# Mutations in a helical minibinder against a bacterial thioredoxin

A phenylalanine on a surface helix marks the site studied here, on thioredoxin from an Ignavibacteria bacterium. A methionine sits beside it, and a nearby loop offers exposed backbone groups. The binder has 94 residues. All structures and effects described here are predictions, and none comes from a binding measurement.

Target sequence: MNRLLIYFSLMMALVFSSCQNKAQNMDGQAQVSEFKLKPNLEIIQFHSEHRCQTCMDIEAMTKEAILPYRGIPFRLINVDDSNNKTISYEFRTAGTSLFIYDPVQGKKLDLTDFAFMNASDKEKFIKGLQKEIDNF

Starting binder sequence: DLRHLIEFIKQYIRRIRRIRRRMRRVRRRLREIRREEREERRELRRELQQLRRVAQFIYQDLQRILRIARQQGGSPSLIRLVLRAMRQARALRA

Backbone model:
């Protein structure tokens, strides 16, 4: 008699613990809090009309790297397009380059050398770019 | 506009100087590192090779700037400035 009541109590305690874990998993809003909000950041990649494989690899890895960040636009700018002379001058670039930019504060971080140095190592590129975004 | 090209060249010269300083640090570390530290030595050699690649991309961009300067009637002093920067970038590959 008493052993059955002990087992029934233990079974009820395990079910309760599972419900608590499921309620914590229902915190899909916690996944939203893991999205890193950078409301004034833009990522800008410049390129020439002729695009090499390195330029295309940088674009692809940059787009992947910013997926966890809500609201970071990615801009791809052809420096050989006459409509882009003003922005290309502002960033002082004539070819493949990568920047983090805050247009409100006017802050620019030039990541061009970082991007070339890591263009053949996707994991290092993504982790390194995310670190720079976090520290911006 | 030719005034923009001077500022582009100045920015590329700053990049060349940063790359040169980094190469000097890597080469110094390669001289100081112990033979037993094979993985770190391999990583430093990879870094040096990648820095040479960066210098090559800078050279290619400067070639494009030179073409634009010539096409738009750039002064002899502008042409000499970009050619000097190109020579500096090329030297980093050695």
């Amino acid at each position: 008699m008493n052993r059955l009541l002990i087992y029934f109590s233990l079974m009820m305690a395990l079910v309760f613990s599972s419900c608590q874990n499921k309620a914590q998993n229902m915190d899909g809003q916690a996944q939203v809090s893991e999205f890193k909000l950078k409301p004034n950041l833009e990522i800008i990649q410049f390129h020439s009309e002729h695009r090499c494989q390195t330029c295309m690899d940088i674009e692809a890895m940059t787009k992947e790297a910013i997926l966890p960040y809500r609201g970071i636009p990615f801009r791809l700018i052809n420096v050989d397009d006459s409509n882009n002379k003003t922005i290309s001058y502002e960033f002082r670039t004539a070819g493949t380059s990568l920047f983090i930019y805050d247009p409100v504060q006017g802050k620019k971080l030039d990541l061009t050398d970082f991007a070339f140095m890591n263009a053949s190592d996707k994991e290092k590129f993504i982790k390194g770019l995310q670190k720079e975004i976090d520290n911006f | 506009d030719l005034r923009h090209l001077i500022e582009f060249i100045k920015q590329y010269i700053r990049r060349i100087r940063r790359i040169r300083r980094r190469m000097r640090r890597v080469r110094r570390r390669l001289r100081e590192i112990r033979r037993e530290e094979r993985e770190e030595r391999r990583e430093l050699r990879r870094e040096l090779q990648q820095l040479r690649r960066v210098a090559q991309f800078i050279y290619q961009d400067l070639q494009r700037i030179l073409r634009i300067a010539r096409q738009q009637g750039g002064s002899p002093s502008l042409i000499r400035l970009v050619l000097r920067a190109m020579r500096q970038a090329r030297a980093l590959r050695a």

On the binder's first helix, His4, Phe8, Gln11 and Tyr12 meet the target between Tyr89 and Ala94, and Arg15 forms a salt bridge with target Asp113. The second helix covers target Phe116 and Met117 and reaches target Cys52 and Ala94. Each candidate carries mutations in the binder and is compared with the template, the best design so far.

(1) F8H with Q11A, both in the first helix, is predicted to impair binding severely. In the template, binder Phe8 lies against target Tyr89, Arg92, Thr93 and Ala94, and binder Gln11 touches the same arginine. The candidate cannot be placed reliably on the target. A smaller, more polar ring and a shortened neighbor probably reduce packing, but their effects cannot be separated.

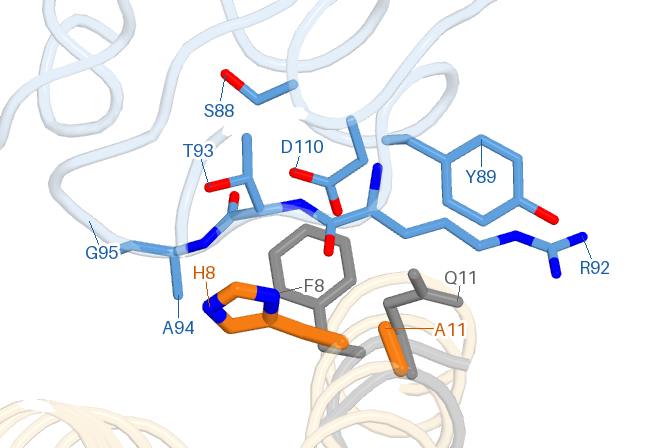
F8H and Q11A laid onto the template pose near target Tyr89, Arg92, Thr93 and Ala94, with old side chains gray, new ones orange and target residues blue. Here and below, any dashes link polar atoms that lie close in one sampled model; the description keeps to bonds found in a majority of the models.

(2) Y12F with F57Y is expected to hurt greatly. The pair removes a hydroxyl from binder Tyr12, which hydrogen-bonds to the backbone of target Ala94, and adds one to binder Phe57, which rests on target Cys52 and Phe116 from the second helix. No dependable binding mode emerges, and this candidate alone cannot show which mutation is responsible.

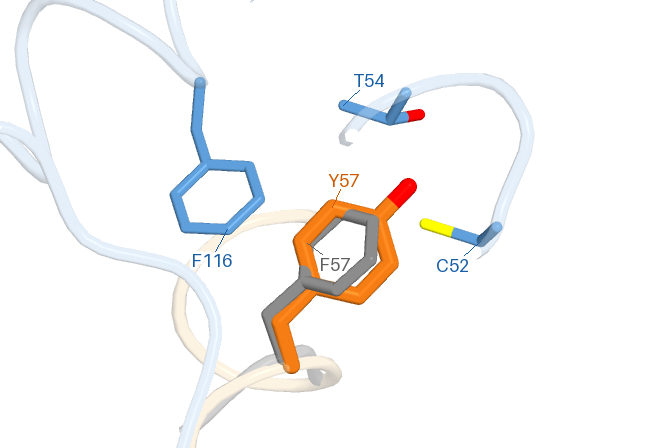
F57Y laid onto the template pose, with target Cys52, Thr54 and Phe116.

(3) Q11Y with R64V is predicted to destabilize the complex strongly. Binder Gln11 contacts target Arg92 in the template, while binder Arg64, on the second helix, hydrogen-bonds to the backbone of target Ala94. A valine side chain cannot make that bond, and tyrosine adds bulk. Either could matter, as the candidate's placement is uncertain.

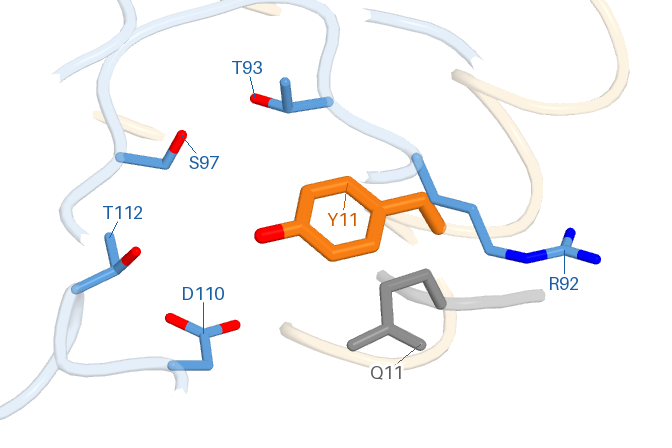
Q11Y with target Arg92, Thr93, Asp110 and Thr112.

(4) The D61E candidate is predicted to bind worse. Binder Asp61, on the second helix, only grazes target Ala94, Gly95 and Thr96. Glutamate keeps the charge, reaches one carbon further and gains a hydrogen bond to the backbone of target Thr96. The contacts do not explain the decline, a reminder that an added bond need not be a net gain.

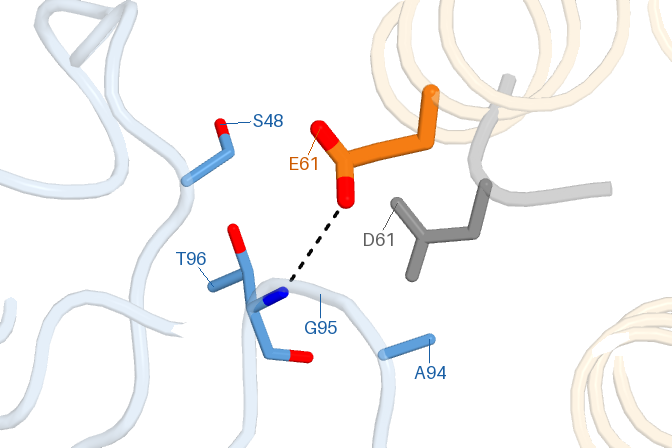
D61E with target Ser48, Ala94, Gly95 and Thr96.

(5) D61H is expected to hurt severely. An imidazole ring replaces the small carboxylate beside the target loop from Ala94 to Thr96, and the binder loses its well-defined position. Since glutamate is also unfavorable, there may be little room here for anything larger than aspartate.

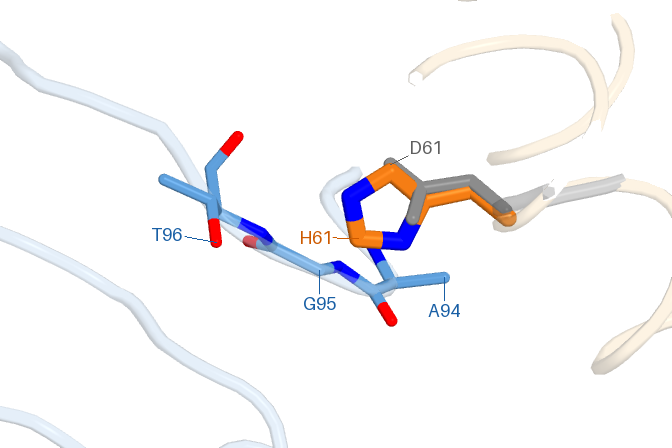
D61H laid onto the template pose, with target Ala94, Gly95 and Thr96.

(6) F57L is predicted to impair binding greatly. Binder Phe57 spans target Cys52 and Phe116, whereas leucine keeps only the Phe116 contact. This suggests that reaching the target's cysteine loop matters and that hydrophobic character alone is insufficient.

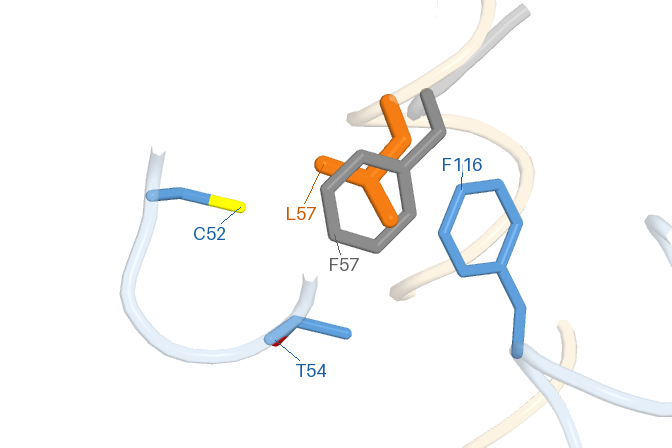
F57L with target Cys52, Thr54 and Phe116.

(7) With L51R and R64Y, both in the second helix, the candidate is predicted to bind far worse. In the template, binder Leu51 sits against target Met117 and binder Arg64 bonds to the backbone of target Ala94. The candidate has no trustworthy pose. Placing a charge against methionine and exchanging a flexible donor for a rigid ring are both plausible costs.

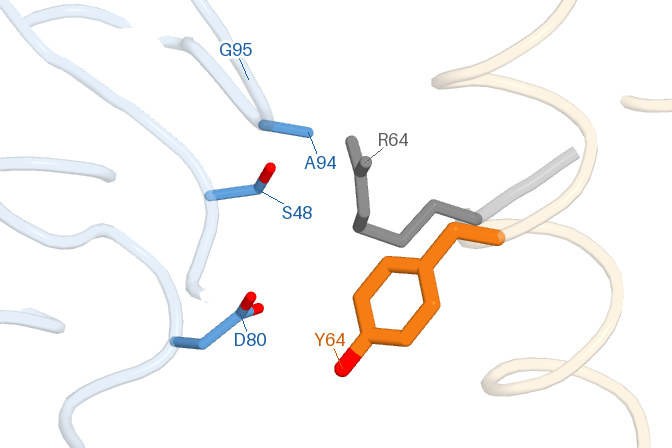
R64Y laid onto the template pose, with target Ser48, Asp80, Ala94 and Gly95.

(8) I19R is predicted to destabilize the complex severely. Binder Ile19, on the first helix, makes only glancing contact with target Asp113. Arginine could in principle pair with that acid, but the prediction yields no reliable complex to support such a salt bridge.

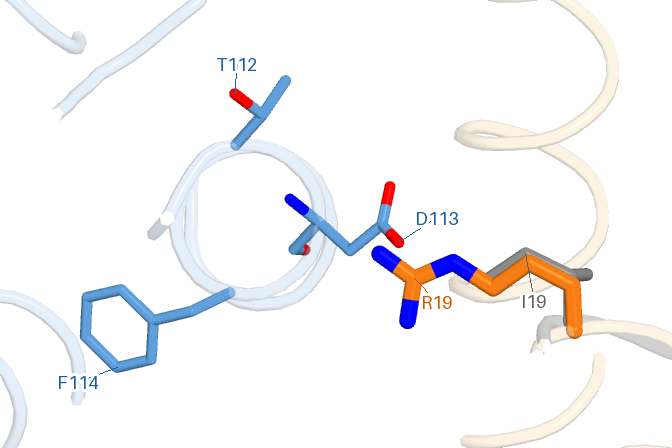
I19R laid onto the template pose, with target Thr112, Asp113 and Phe114.

(9) I19N is also expected to hurt greatly. The binding mode is again unresolved, and the faint original contact with target Asp113 does not account for this. With both a long charged residue and a short polar one disfavored, isoleucine's nonpolar surface may be supporting the binder's fold or the edge of the interface.

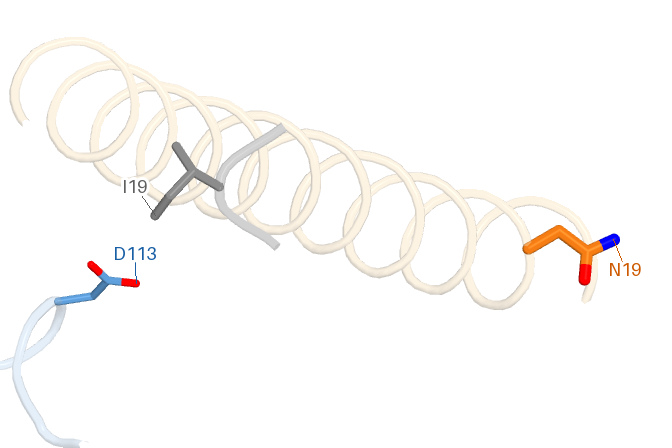
I19N laid onto the template pose, with target Asp113.

(10) Y12F alone is predicted to impair binding severely. It removes only the hydroxyl of binder Tyr12, the residue bonded to the backbone of target Ala94, yet the binder no longer docks convincingly. That hydroxyl appears to be an anchor. Its loss could suffice to explain candidate 2, leaving the effect of F57Y unknown.

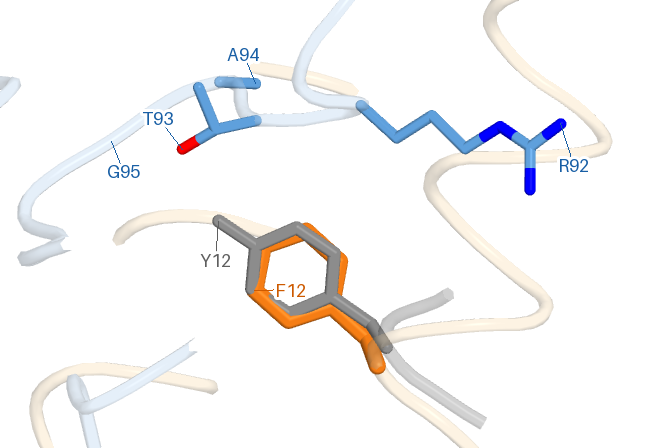
Y12F with target Arg92, Thr93, Ala94 and Gly95.

(11) The candidate carrying R53K and R64L is predicted to bind much worse. Binder Arg53, on the second helix, has no persistent target contact, and lysine preserves its charge. Leucine cannot reproduce the bond from binder Arg64 to target Ala94, which makes it the likelier cause, although the mutations are not separated and the new pose is uncertain.

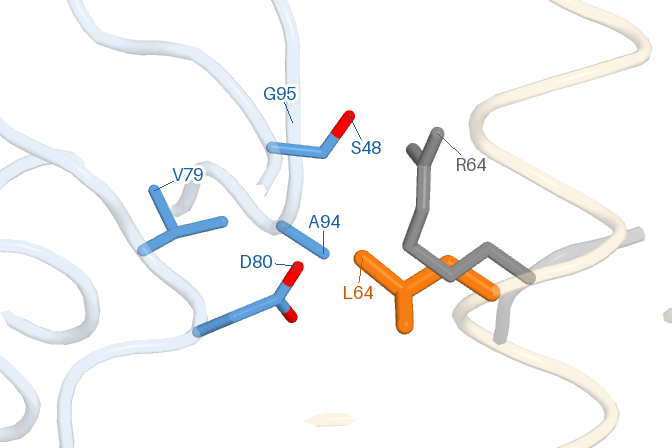
R64L with target Ser48, Val79, Asp80 and Ala94.

(12) L51I is expected to hurt greatly. Binder Leu51 lies against target Met117, and with its isomer no clear bound arrangement is found. Isoleucine branches closer to the backbone, which may fit the methionine less well or suit the helix less.

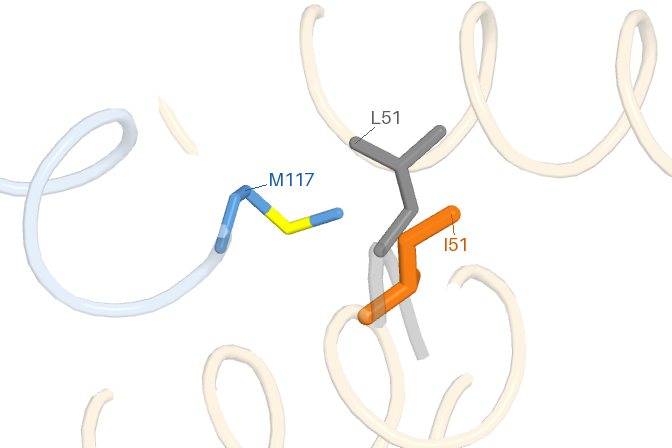
L51I with target Met117.

(13) R64K is predicted to destabilize the complex strongly. The bond to the backbone of target Ala94 gives way to a salt bridge with target Asp110, and the binder moves. Binder His4 loses target Tyr89, and binder Phe8 loses target Thr93 and Ala94. Positive charge alone therefore seems insufficient, and the guanidinium group may help hold the binder in register. The starting design remains the template.

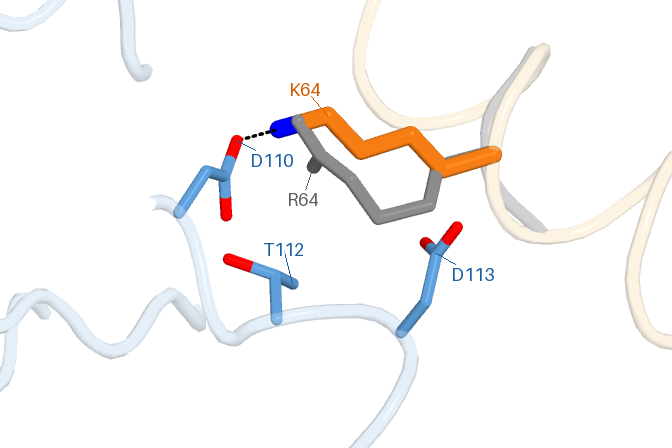
R64K with the old binder laid onto the new pose, near target Asp110, Thr112 and Asp113.

(14) Q50A is predicted to improve binding. Binder Gln50, on the second helix, touches target Met117, and alanine keeps that contact. The contacts offer no clear explanation, though alanine favors helices and spares a flexible polar group from lying against methionine. This candidate becomes the template.

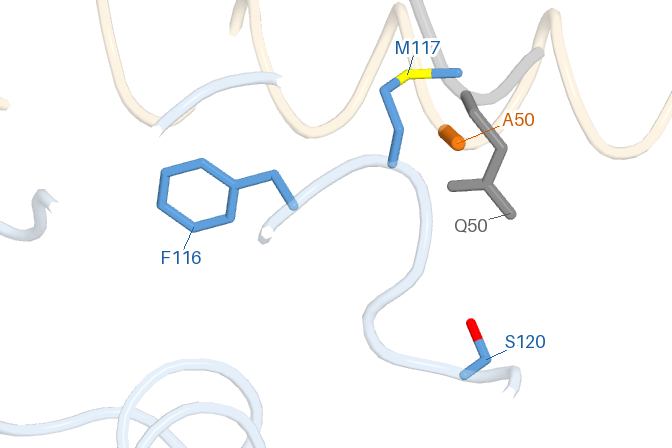
Q50A with target Phe116, Met117 and Ser120.

(15) F57N is expected to help, and it is carried forward with Q50A. In the current template, binder Phe57 contacts target Cys52, Thr54 and Phe116. Asparagine keeps the Cys52 contact, which leucine lost, and adds a hydrogen bond to target Thr96. The binder also repositions. Its Tyr12 switches from the backbone of target Ala94 to that of Thr96 and now meets target Phe116, while its Phe8 leaves target Tyr89 and Arg92 and gains Gly95. The small amide probably suits the polar threonine, with the tyrosine ring making up for some of the lost aromatic packing.

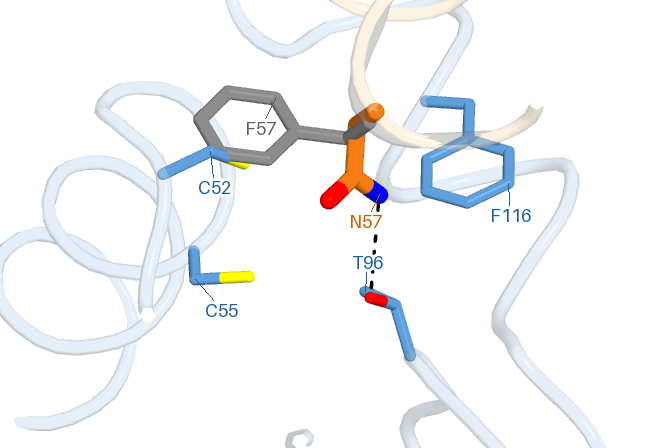
F57N with the old binder laid onto the new pose, near target Cys52, Cys55, Thr96 and Phe116.

(16) K10R with A50G is predicted to stabilize the complex, and both enter the template. Binder position 10, on the first helix, has no lasting target contact as either residue. Binder Ala50 by now rests on target Ser120, which glycine scarcely reaches. Elsewhere, binder His4 gains contacts with target Arg92 and Thr93, including a hydrogen bond to the Thr93 backbone, while binder Arg22 loses its bond to the backbone of target Met117. A closer fit near the start of the first helix may explain the gain, but neither mutation can be credited alone.

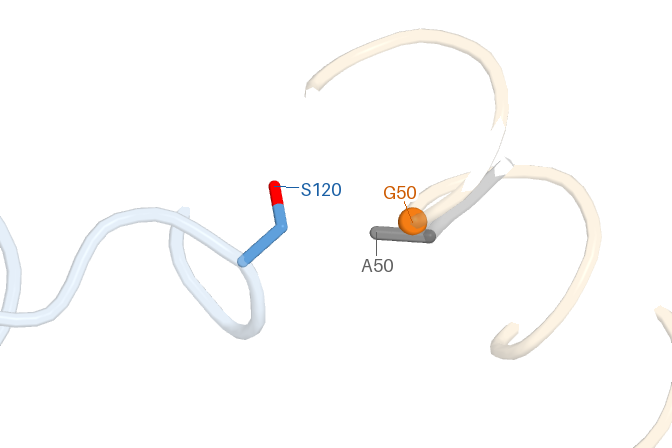
A50G with target Ser120.

(17) F8E is predicted to impair binding severely and is not retained. Binder Phe8 covers target Thr93, Ala94 and Gly95. Glutamate still touches the first two and hydrogen-bonds to their backbone, but the Gly95 contact disappears, and binder His4 loses target Tyr89 and Thr93. The new bonds probably cannot repay the loss of the ring and the cost of partly burying a charge.

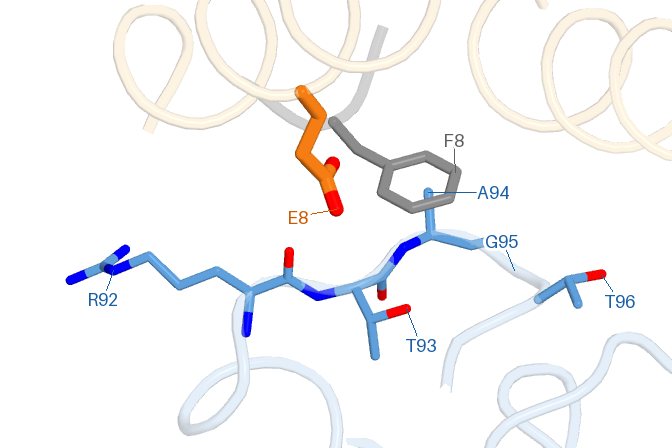
F8E with the target loop from Arg92 to Thr96.

The best design overall is candidate 16, which differs from the start by K10R, Q50G and F57N. It is predicted to bind far better than the starting design, and its interface is modelled with confidence.

Final binder sequence: DLRHLIEFIRQYIRRIRRIRRRMRRVRRRLREIRREEREERRELRRELQGLRRVAQNIYQDLQRILRIARQQGGSPSLIRLVLRAMRQARALRA

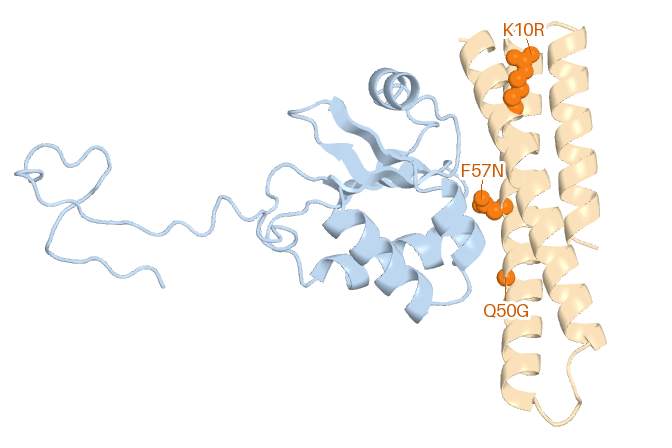
The final complex, with the target pale blue, the binder pale orange and the changes K10R, Q50G and F57N as orange spheres.

The predictions favor a binder that closely follows the target loop from Arg92 to Thr96. On the binder, this calls for an aromatic ring at position 8, a tyrosine hydroxyl at 12, a short aspartate at 61 and arginine at 64, supported by His4. In the final model, binder Asp61 bonds to target Ser48 and Thr96, and binder Arg64 links target Asp80 with the Ala94 backbone. At binder position 57, the favored residue is asparagine, which touches target Cys52 and bonds to target Thr96.

Target Phe116 and Met117 are met largely by nonpolar side chains, including binder Ile19, Leu51, Val54 and Ile58, with a small residue favored at position 50. Modelled salt bridges, not probed by mutation, join binder Arg15 and Arg18 to target Asp113 and binder Glu7 to target Arg92. Within the binder, the predictions disfavor an acid at 8, loss of the hydroxyl at 12, polar residues at 19 and larger ones at 61. They also disfavor the seemingly mild exchanges L51I, F57L and R64K, which suggests that side-chain shape matters here alongside charge and hydrophobicity.